# Designing an antibody against a bacterial helix-turn-helix regulator

The target is a bacterial transcriptional regulator of the helix-turn-helix family. Its site takes in a loop, neighboring strands and parts of helices, with a mix of charged, polar and nonpolar side chains.

Target sequence: MSTFTHPTPDEFDLPQVLYALGDPTRLSIVRKLADCEGLSCGDVCCDTPRSTLTHHLKILRESGLIVTEKQGQTHFNSLRKTDLEKRFPGLLKNVLQQPA

The binder is an antibody Fv, made of heavy and light variable domains whose binding loops are called CDRs.

Starting design: VH: QVQLQQSDAELVKPGASVKISCKASGYTFPDAYIHWVKQKPEQGLEWIGYILMGDGTTKYNEKFKGKATLTADKSSSTAYMQLNSLTSEDSAVYFCKMGYFDYWGQGTTLTVSS VL: DIVMTQSQKFMSTSLGNRVSVTCKASQNIGDKLAWFQQKPGQSPKTLIYSAKNRFSGVPDRFTGSGSGTDFTLTINNVQSEDLAEYFCQQSNSRPYTFGGGTKLEIK

A model of the two together, with the target as the first chain:
């Protein structure tokens, strides 16, 4: 049974998205997921403790920045690029183009 | 539960074009990257490119630009790959694959007769 | 383009043995490497992602190791159903290239 809740695009809230991006760890996760292009790189952050990573992923999920999917015991994360672009045109693209 | 169903094998003459389909079913994700891979028995696997189903964004291996064109129909959850100006070098099995997950199409065999 | 080299095209072994399939990248790819199994007449199947992580449903006798440029898929206690070809693929940068494959034969 899935325990993950994902907002619909109509539920995306700009302050919440900006809050989710406004953290070094979460921004690093978003940048890593952007580089994956849907290939098997679901391990988004090797240096972050697991309990902290779970917290960051929850914030990203609830903002609408990522979707988490299960296959068996494995969780895969990916960016909701199309949904975010539709709701906030240019936002994610411009964030990802900035220097670290 | 997710399945990728590809169109049937094709036998074509040199110079022709072919369009291979990849229909996704049972998938619940808001977007998917559909990757295409070429396999020749003695030459292994080559990555052709992907299409992002949600907005139609494509990226190609430079080797296949001009050879392959990737398109998608969101309403039918179907990705397509068109191969142009076919030669015997294009004879291969072509797979579609849904990005992160172990969902591969069954493969479509293309034979370009000399 | 990143060249992925699997130096052994064929490997032969007996049931119960341990075998190692190697994959070398022409430049540092971190841990952005996957291993696939392809049995005759079938589509590829993901075994390992991010160099070391077993995909769901993959037996624990398959292990991945390595980072950077040198990667190994180890198959412990080889079984008859392991008769297959094994490929690596890098996902560090486009084009996402594959190794040439290693065919495992079981005597």
């Amino acid at each position: 049974m899935s325990t993950f809740t994902h907002p619909t695009p109509d539920e995306f809230d700009l302050p919440q998205v900006l809050y989710a991006l406004g953290d070094p760890t979460r921004l690093s996760i978003v940048r890593k997921l952007a580089d994956c292009e849907g290939l098997s790189c679901g391990d988004v952050c090797c240096d972050t403790p697991r309990s902290t990573l779970t917290h960051h992923l929850k914030i990203l999920r609830e903002s609408g920045l990522i979707v988490t999917e299960k296959q068996g015991q494995t969780h895969f994360n990916s960016l909701r690029k199309t949904d975010l672009e539709k709701r906030f045109p240019g936002l994610l693209k411009n964030v990802l183009q900035q220097p670290a | 539960q997710v399945q990728l169903q590809q169109s049937d094998a094709e036998l074509v003459k040199p110079g022709a074009s072919v369009k291979i389909s990849c229909k996704a079913s049972g998938y619940t994700f808001p977007d998917a990257y559909i990757h295409w891979v070429k396999q020749k028995p003695e030459q292994g696997l080559e990555w052709i490119g992907y299409i992002l189903m949600g907005d139609g964004t494509t990226k190609y291996n430079e080797k296949f630009k001009g050879k392959a064109t990737l398109t998608a129909d969101k309403s039918s959850s179907t990705a397509y790959m068109q191969l142009n100006s076919l030669t015997s070098e294009d004879s291969a099995v072509y797979f579609c694959k849904m990005g992160y997950f172990d969902y591969w199409g069954q493969g479509t065999t293309l034979t370009v007769s000399s | 383009d990143i060249v992925m080299t699997q130096s052994q095209k064929f490997m032969s072994t007996s049931l119960g043995n341990r075998v190692s399939v190697t994959c070398k990248a022409s430049q540092n790819i971190g841990d952005k490497l996957a291993w696939f199994q392809q049995k005759p007449g079938q589509s590829p199947k993901t075994l390992i992602y991010s160099a070391k992580n077993r995909f769901s449903g993959v037996p624990d006798r398959f292990t991945g190791s390595g980072s950077g440029t040198d990667f190994t898929l180890t198959i412990n206690n080889v079984q008859s159903e392991d008769l297959a070809e094994y490929f690596c693929q890098q996902s560090n940068s486009r084009p996402y290239t594959f190794g040439g494959g290693t065919k495992l034969e079981i005597k």

Residues are numbered sequentially along each chain, and binder residues are marked heavy or light. All structures and binding effects here are model predictions, not experimental findings. Each design makes one or two swaps in the running best and is compared with it.

## The CDR3 and CDR1 loops

Heavy Tyr100, in CDR3, rests against target Gly38, Phe76 and Ser78 and shares a backbone hydrogen bond with Gly38. Light Lys32, in CDR1, only grazes target Asp35. What happens with heavy Tyr100Pro/light Lys32Arg?

The pair is predicted to be helpful, and this design becomes the running best. Pro100 packs against target Ser78 alone, while Arg32 brushes target Asp35 and Cys36. Proline may stiffen the loop in a useful shape, but the contacts show no clear gain, and neither swap can be credited separately.

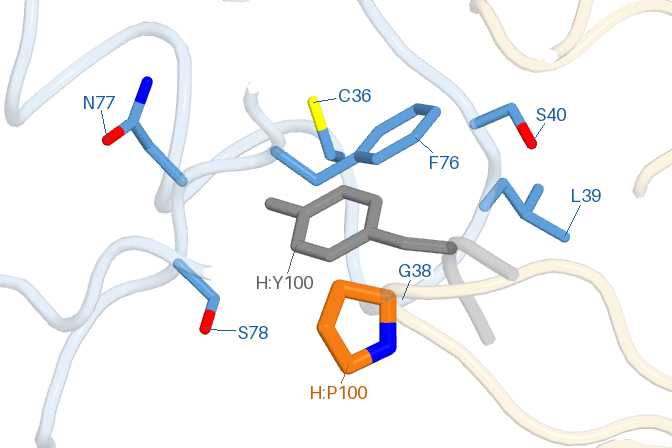
Heavy Tyr100Pro near target Gly38, Phe76 and Ser78, with the old side chain gray, the new one orange and target residues blue. Only one of the repeated predictions is pictured each time, with dashes for its possible hydrogen bonds; the discussion ignores those that don't recur across predictions.

Heavy Asp102, in CDR3, has no steady contact with the target, while light Arg94, in its own CDR3, forms a salt bridge with target Glu37. How does heavy Asp102Tyr/light Arg94Tyr fare?

This design is far less likely to bind, by the model, and is dropped. No reliable pose emerges, so there are no new contacts to read. The missing positive charge beside Glu37 is a suspect, though a double swap cannot establish that.

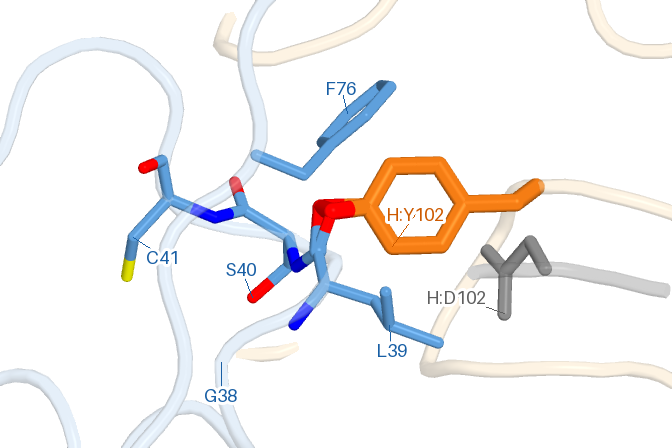
Heavy Asp102Tyr with target Leu39, Ser40 and Phe76.

Heavy Asp31, in CDR1, lies against target Arg80, Lys81 and Thr82. It hydrogen-bonds to the backbone of the latter two and to the Thr82 side chain. What does the similarly sized but nonpolar heavy Asp31Leu do?

The swap is predicted to be harmful, so Asp31 stays. Leu31 holds no steady contact, although heavy Tyr27 now touches target Glu69. A leucine side chain cannot accept hydrogen bonds, which probably costs the loop its anchor on this helix.

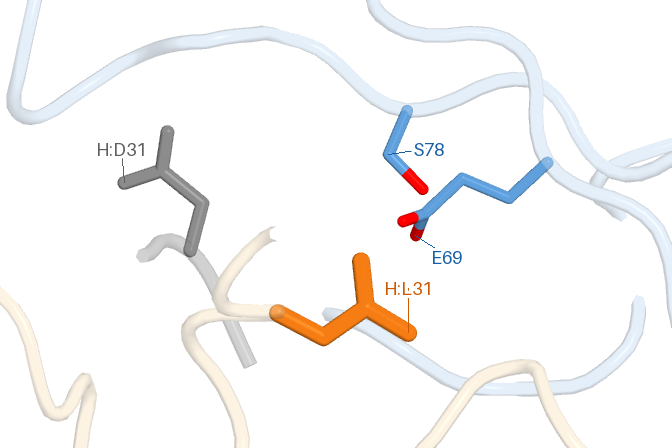
Heavy Asp31Leu, with the old binder laid onto the new pose, near target Glu69 and Ser78.

Heavy Asp102 has no lasting partner on the target in the running best. What comes of heavy Asp102Tyr alone?

It is predicted to be harmless, with no real gain, and is not kept. The ring packs against target Leu39, Ser40 and Phe76, and heavy Val2 and Gly26 reach target Gln71. Meanwhile light Tyr49 loses target Ser40 and Gly42, so gains and losses may cancel.

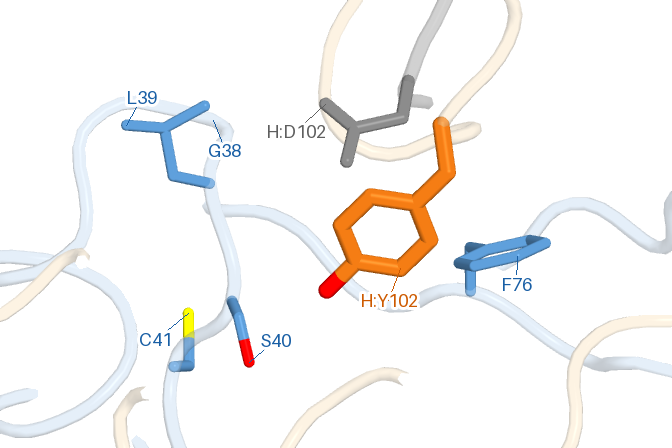
Heavy Asp102Tyr beside target Leu39, Ser40 and Phe76.

And what about the other half of that pair, light Arg94Tyr, at the salt bridge with target Glu37?

The model makes this design much less likely to bind, and Arg94 remains. Tyr94 still hydrogen-bonds to Glu37, and several nearby contacts shift, including light Ser91 leaving target Leu39. A neutral hydrogen bond appears to be a poor substitute for the charge pair, which could also explain the double swap's result.

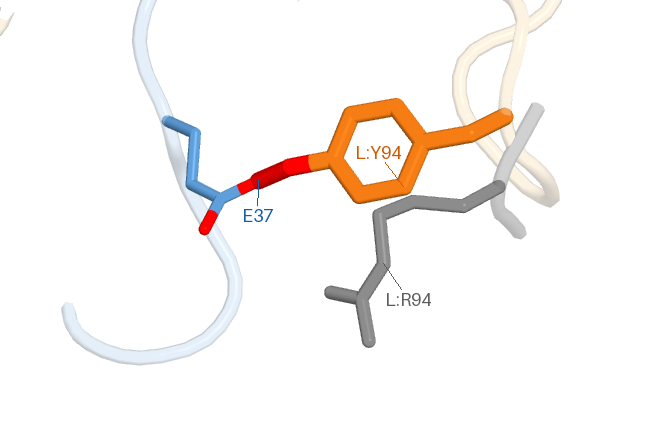
Light Arg94Tyr next to target Glu37.

## Around the target's Ser40 and Glu69

Light Ser50, in CDR2, just skims target Ser40, Cys41 and Gly42. Does the longer polar side chain of light Ser50Asn make a difference?

Predicted binding is about the same, and the running best stands. Asn50 only brushes target Lys32 and Ser40, while light Arg32 settles against target Cys36. Neither serine nor asparagine engages firmly here, which may be why the exchange matters little.

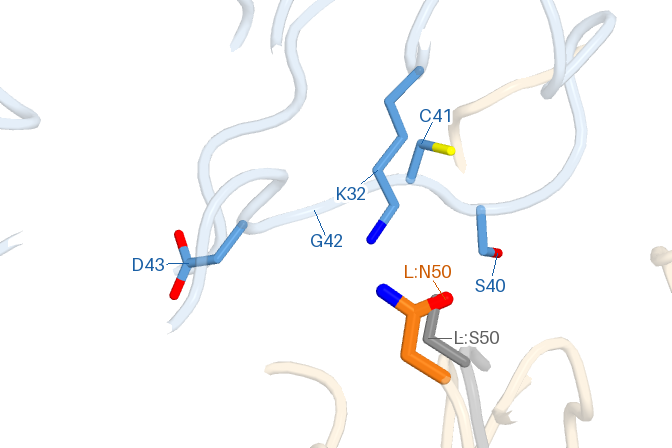
Light Ser50Asn near target Lys32, Ser40 and Gly42.

Heavy Gly99, in CDR3, makes glancing contact with target Gly38, and the framework residue light Tyr49 lies on target Ser40 and Gly42. What follows from heavy Gly99His/light Tyr49Leu?

Together the swaps are predicted to be harmful, and both are set aside. His99 packs against Gly38 and hydrogen-bonds to its backbone, but Leu49 keeps only Ser40, and heavy Asp31 loses target Arg80. Either a constrained loop at the former glycine or the loss of the flat ring could be responsible.

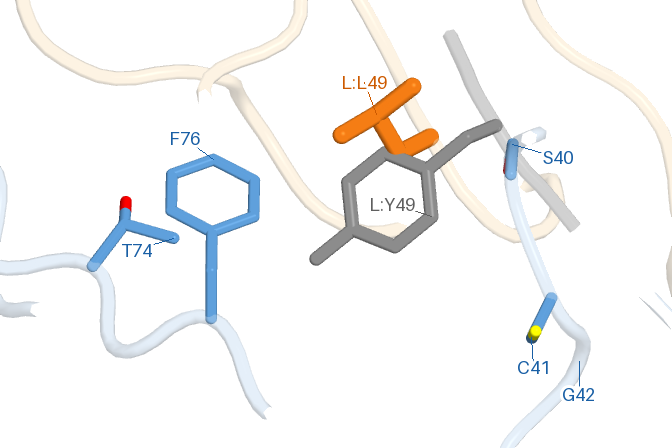
Light Tyr49Leu with target Ser40, Gly42 and Phe76.

Heavy Phe29, in CDR1, sits against target Val67 and Glu69, one nonpolar and one charged. How does the small, polar replacement in heavy Phe29Asn suit that spot?

By the model, this design is more likely to bind, and it becomes the running best. Asn29 hydrogen-bonds to Glu69, and heavy Tyr27 now both touches and hydrogen-bonds to the same glutamate. The carboxylate probably prefers two hydrogen-bond donors to a phenyl ring, enough to outweigh the lost Val67 contact.

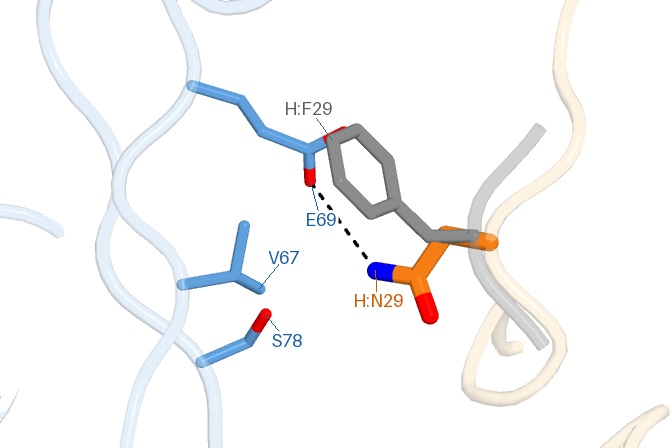
Heavy Phe29Asn beside target Val67 and Glu69.

## The Glu37 pocket and heavy CDR3

Light Tyr96, in CDR3, hydrogen-bonds to target Glu37 and packs against target Leu39. What is the effect of putting a positive charge there with light Tyr96Arg?

The swap is predicted to be very harmful and is discarded. Yet Arg96 forms a salt bridge with Glu37, hydrogen-bonds to the backbone of target Asp35 and still touches Leu39. These contacts do not explain the result. Possibly a second arginine so near light Arg94 is costly to bury, or the tyrosine ring fits the space better.

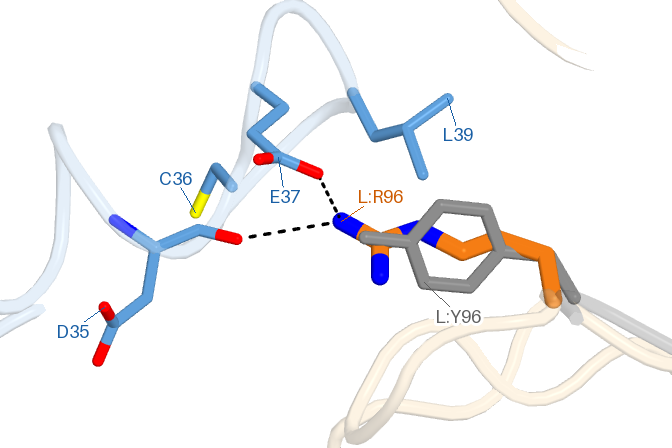
Light Tyr96Arg among target Asp35, Glu37 and Leu39.

In the running best, which now carries heavy Asn29, heavy Asp102 makes a backbone hydrogen bond to target Gln71, and light Arg94 still pairs with target Glu37. How does heavy Asp102Tyr/light Arg94Tyr do in this setting?

Once again the design is far less likely to bind, by the model, and it is not carried forward. Its placement on the target is too uncertain to describe. Losing the Arg94 salt bridge remains the likeliest cause, given that swap's effect alone.

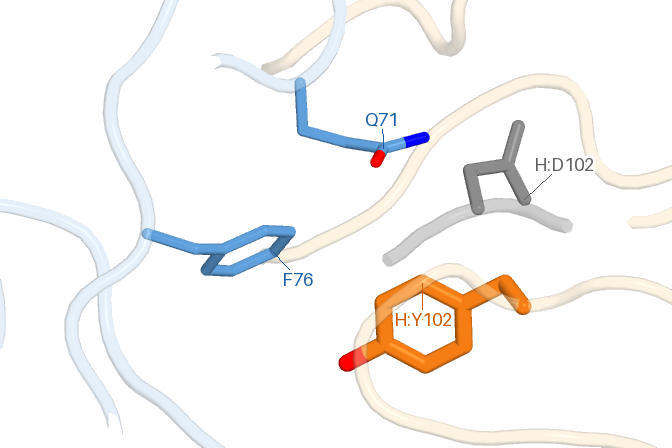
Heavy Asp102Tyr with target Gln71 and Phe76.

What if heavy Asp102Tyr is made by itself here, where the aspartate's backbone bonds to target Gln71?

This time it is predicted to be harmful, so Asp102 is retained. Tyr102 again covers target Leu39, Ser40 and Phe76, but its Gln71 bond is gone. Heavy Pro100 and light Tyr49 lose contacts with Ser40, and light Phe55 leaves Gln71. Like charges also draw close: heavy Lys74 to target Lys86, and light Asp31 to target Asp43. In both settings the ring seems to displace its neighbors, here at a greater cost.

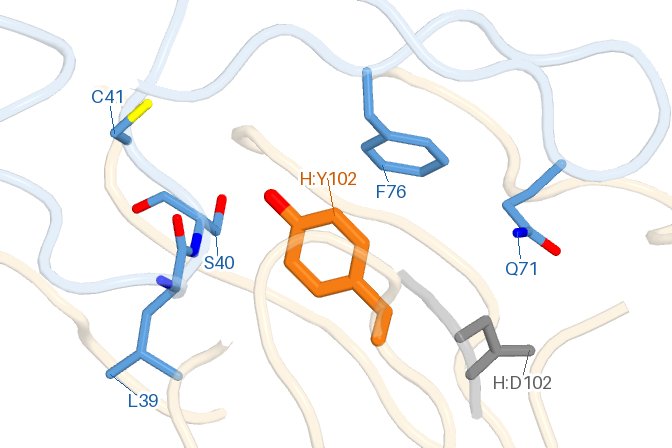
Heavy Asp102Tyr among target Leu39, Ser40, Gln71 and Phe76.

Heavy Thr57, in CDR2, has no steady target contact, while light Tyr96 engages target Glu37 and Leu39. Where does heavy Thr57Asp/light Tyr96Arg lead?

It leads to a design that is less likely to bind, by the model, and neither swap is kept. Asp57 finds no partner, and Arg96 makes the same contacts as before. The arginine is probably the liability, since it was harmful alone in the model. The contacts do not show why the penalty is smaller here.

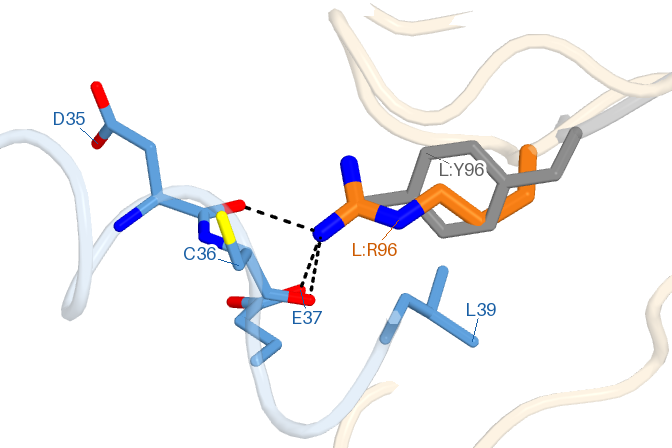
Light Tyr96Arg near target Asp35, Glu37 and Leu39.

## The target's hairpin and adjoining helix

Light Ser56, in CDR2, touches target Gly72 and Gln73, hydrogen-bonds to the Gln73 backbone and uses its own backbone to bond with target Thr74. What does removing its side chain with light Ser56Gly do?

The swap is predicted to be harmless but brings no benefit, so Ser56 stays. Gly56 keeps only the backbone bond to Thr74. The serine's other contacts at this turn apparently contribute little.

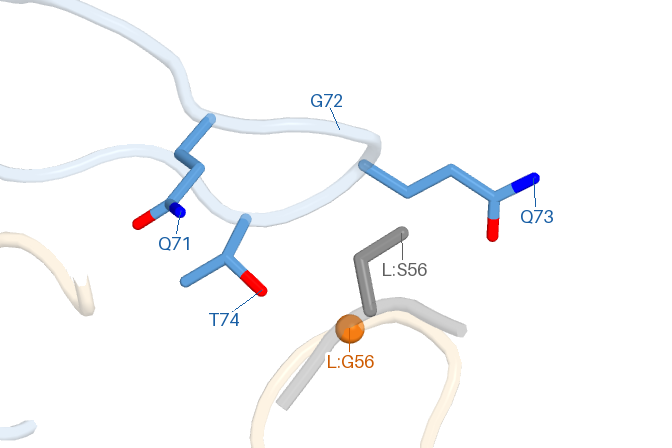
Light Ser56Gly beside target Gly72, Gln73 and Thr74.

Light Tyr49 now rests on target Ser40 and Thr74. How does a smaller ring, light Tyr49His, compare?

The design is about as likely to bind, by the model, and the running best is unchanged. His49 packs against target Phe76 instead, and heavy Pro100 loses its backbone bond to Ser40. Light Asp31 gains contacts with target Gly42 and the Asp43 backbone, but nears that residue's negative charge. These trades seem to balance.

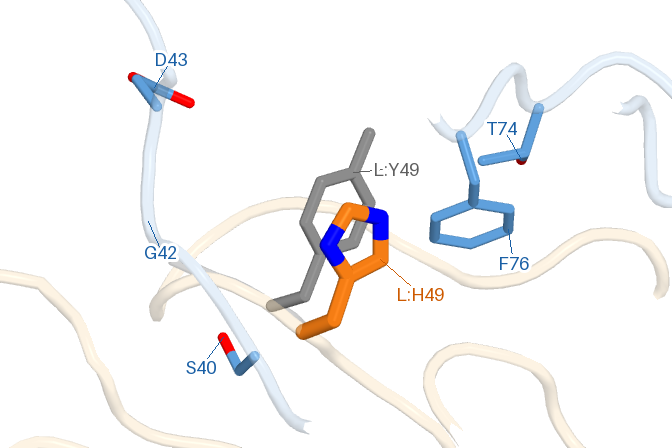
Light Tyr49His with target Ser40, Thr74 and Phe76.

Heavy Phe101, in CDR3, lies across target Glu69, Gln71 and Phe76. What happens when heavy Phe101Leu exchanges the ring for a branched side chain?

The effect is predicted to be neutral, and Phe101 is left in place. Leu101 touches the same three residues, suggesting that nonpolar bulk matters here more than aromaticity.

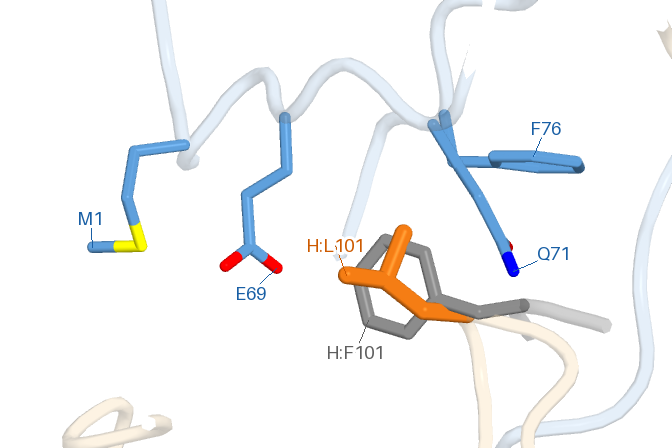
Heavy Phe101Leu against target Glu69, Gln71 and Phe76.

Heavy Asp55, in CDR2, makes no steady contact with the target. What does trading its charge for a hydrocarbon side chain, heavy Asp55Leu, bring?

This swap is predicted to be helpful, and the design becomes the running best. Leu55 packs against target Lys81, Thr82 and Glu85, and heavy Leu52 joins it on Lys81. Leucine probably covers the carbon-rich portions of these polar side chains, where aspartate might be repelled by Glu85. The gain comes despite heavy Asp102 and Tyr103 losing target Gln71, and light Tyr49 losing target Thr74.

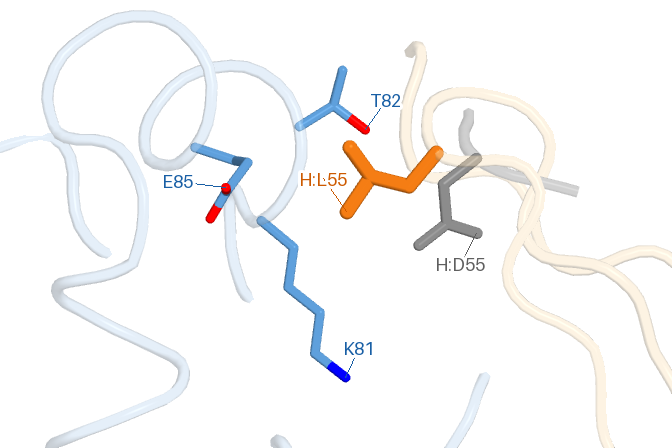
Heavy Asp55Leu against target Lys81, Thr82 and Glu85.

## What this target wants

The best design overall carries heavy Phe29Asn/Asp55Leu/Tyr100Pro and light Lys32Arg. It is far more likely to bind than the starting design, by the model, and its interface is predicted with confidence.

Final design: VH: QVQLQQSDAELVKPGASVKISCKASGYTNPDAYIHWVKQKPEQGLEWIGYILMGLGTTKYNEKFKGKATLTADKSSSTAYMQLNSLTSEDSAVYFCKMGPFDYWGQGTTLTVSS VL: DIVMTQSQKFMSTSLGNRVSVTCKASQNIGDRLAWFQQKPGQSPKTLIYSAKNRFSGVPDRFTGSGSGTDFTLTINNVQSEDLAEYFCQQSNSRPYTFGGGTKLEIK

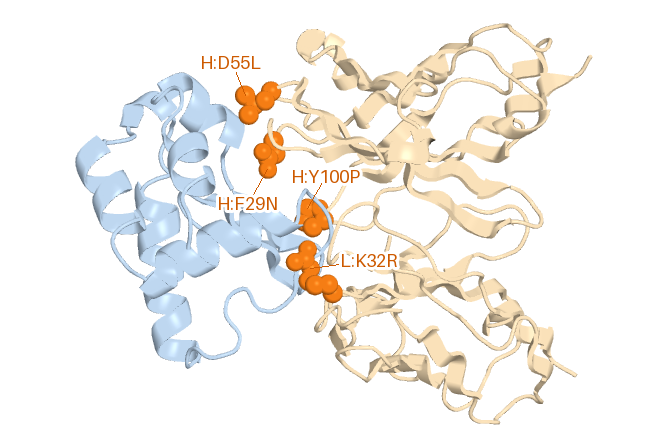
The whole final complex, with the target pale blue, the binder pale orange and side chains that differ from the start as orange spheres.

Around target Glu37 and Leu39, the predictions favor a positive charge at light 94 and a tyrosine at light 96, with heavy Tyr33, His35 and Tyr50 completing the pocket. At the target's Lys81–Glu85 helix, they favor a hydrogen-bond acceptor such as aspartate at heavy 31 and a nonpolar side chain at heavy 55. Target Glu69 suits polar donors, supplied by heavy Asn29 and Tyr27.

Beside target Phe76, heavy 101 accepts phenylalanine or leucine, and light 49 accepts tyrosine or histidine. Heavy Pro100 and light Arg32 are supported only as a pair, while light 50 and 56 tolerate the small changes tried.

The predictions argue against removing the charge at light 94, adding an arginine at light 96, making heavy 31 nonpolar, or combining heavy His99 with light Leu49. Tyrosine at heavy 102 is neutral at best. A new contact seems worth having only when it suits the local chemistry and costs its neighbors less than it adds.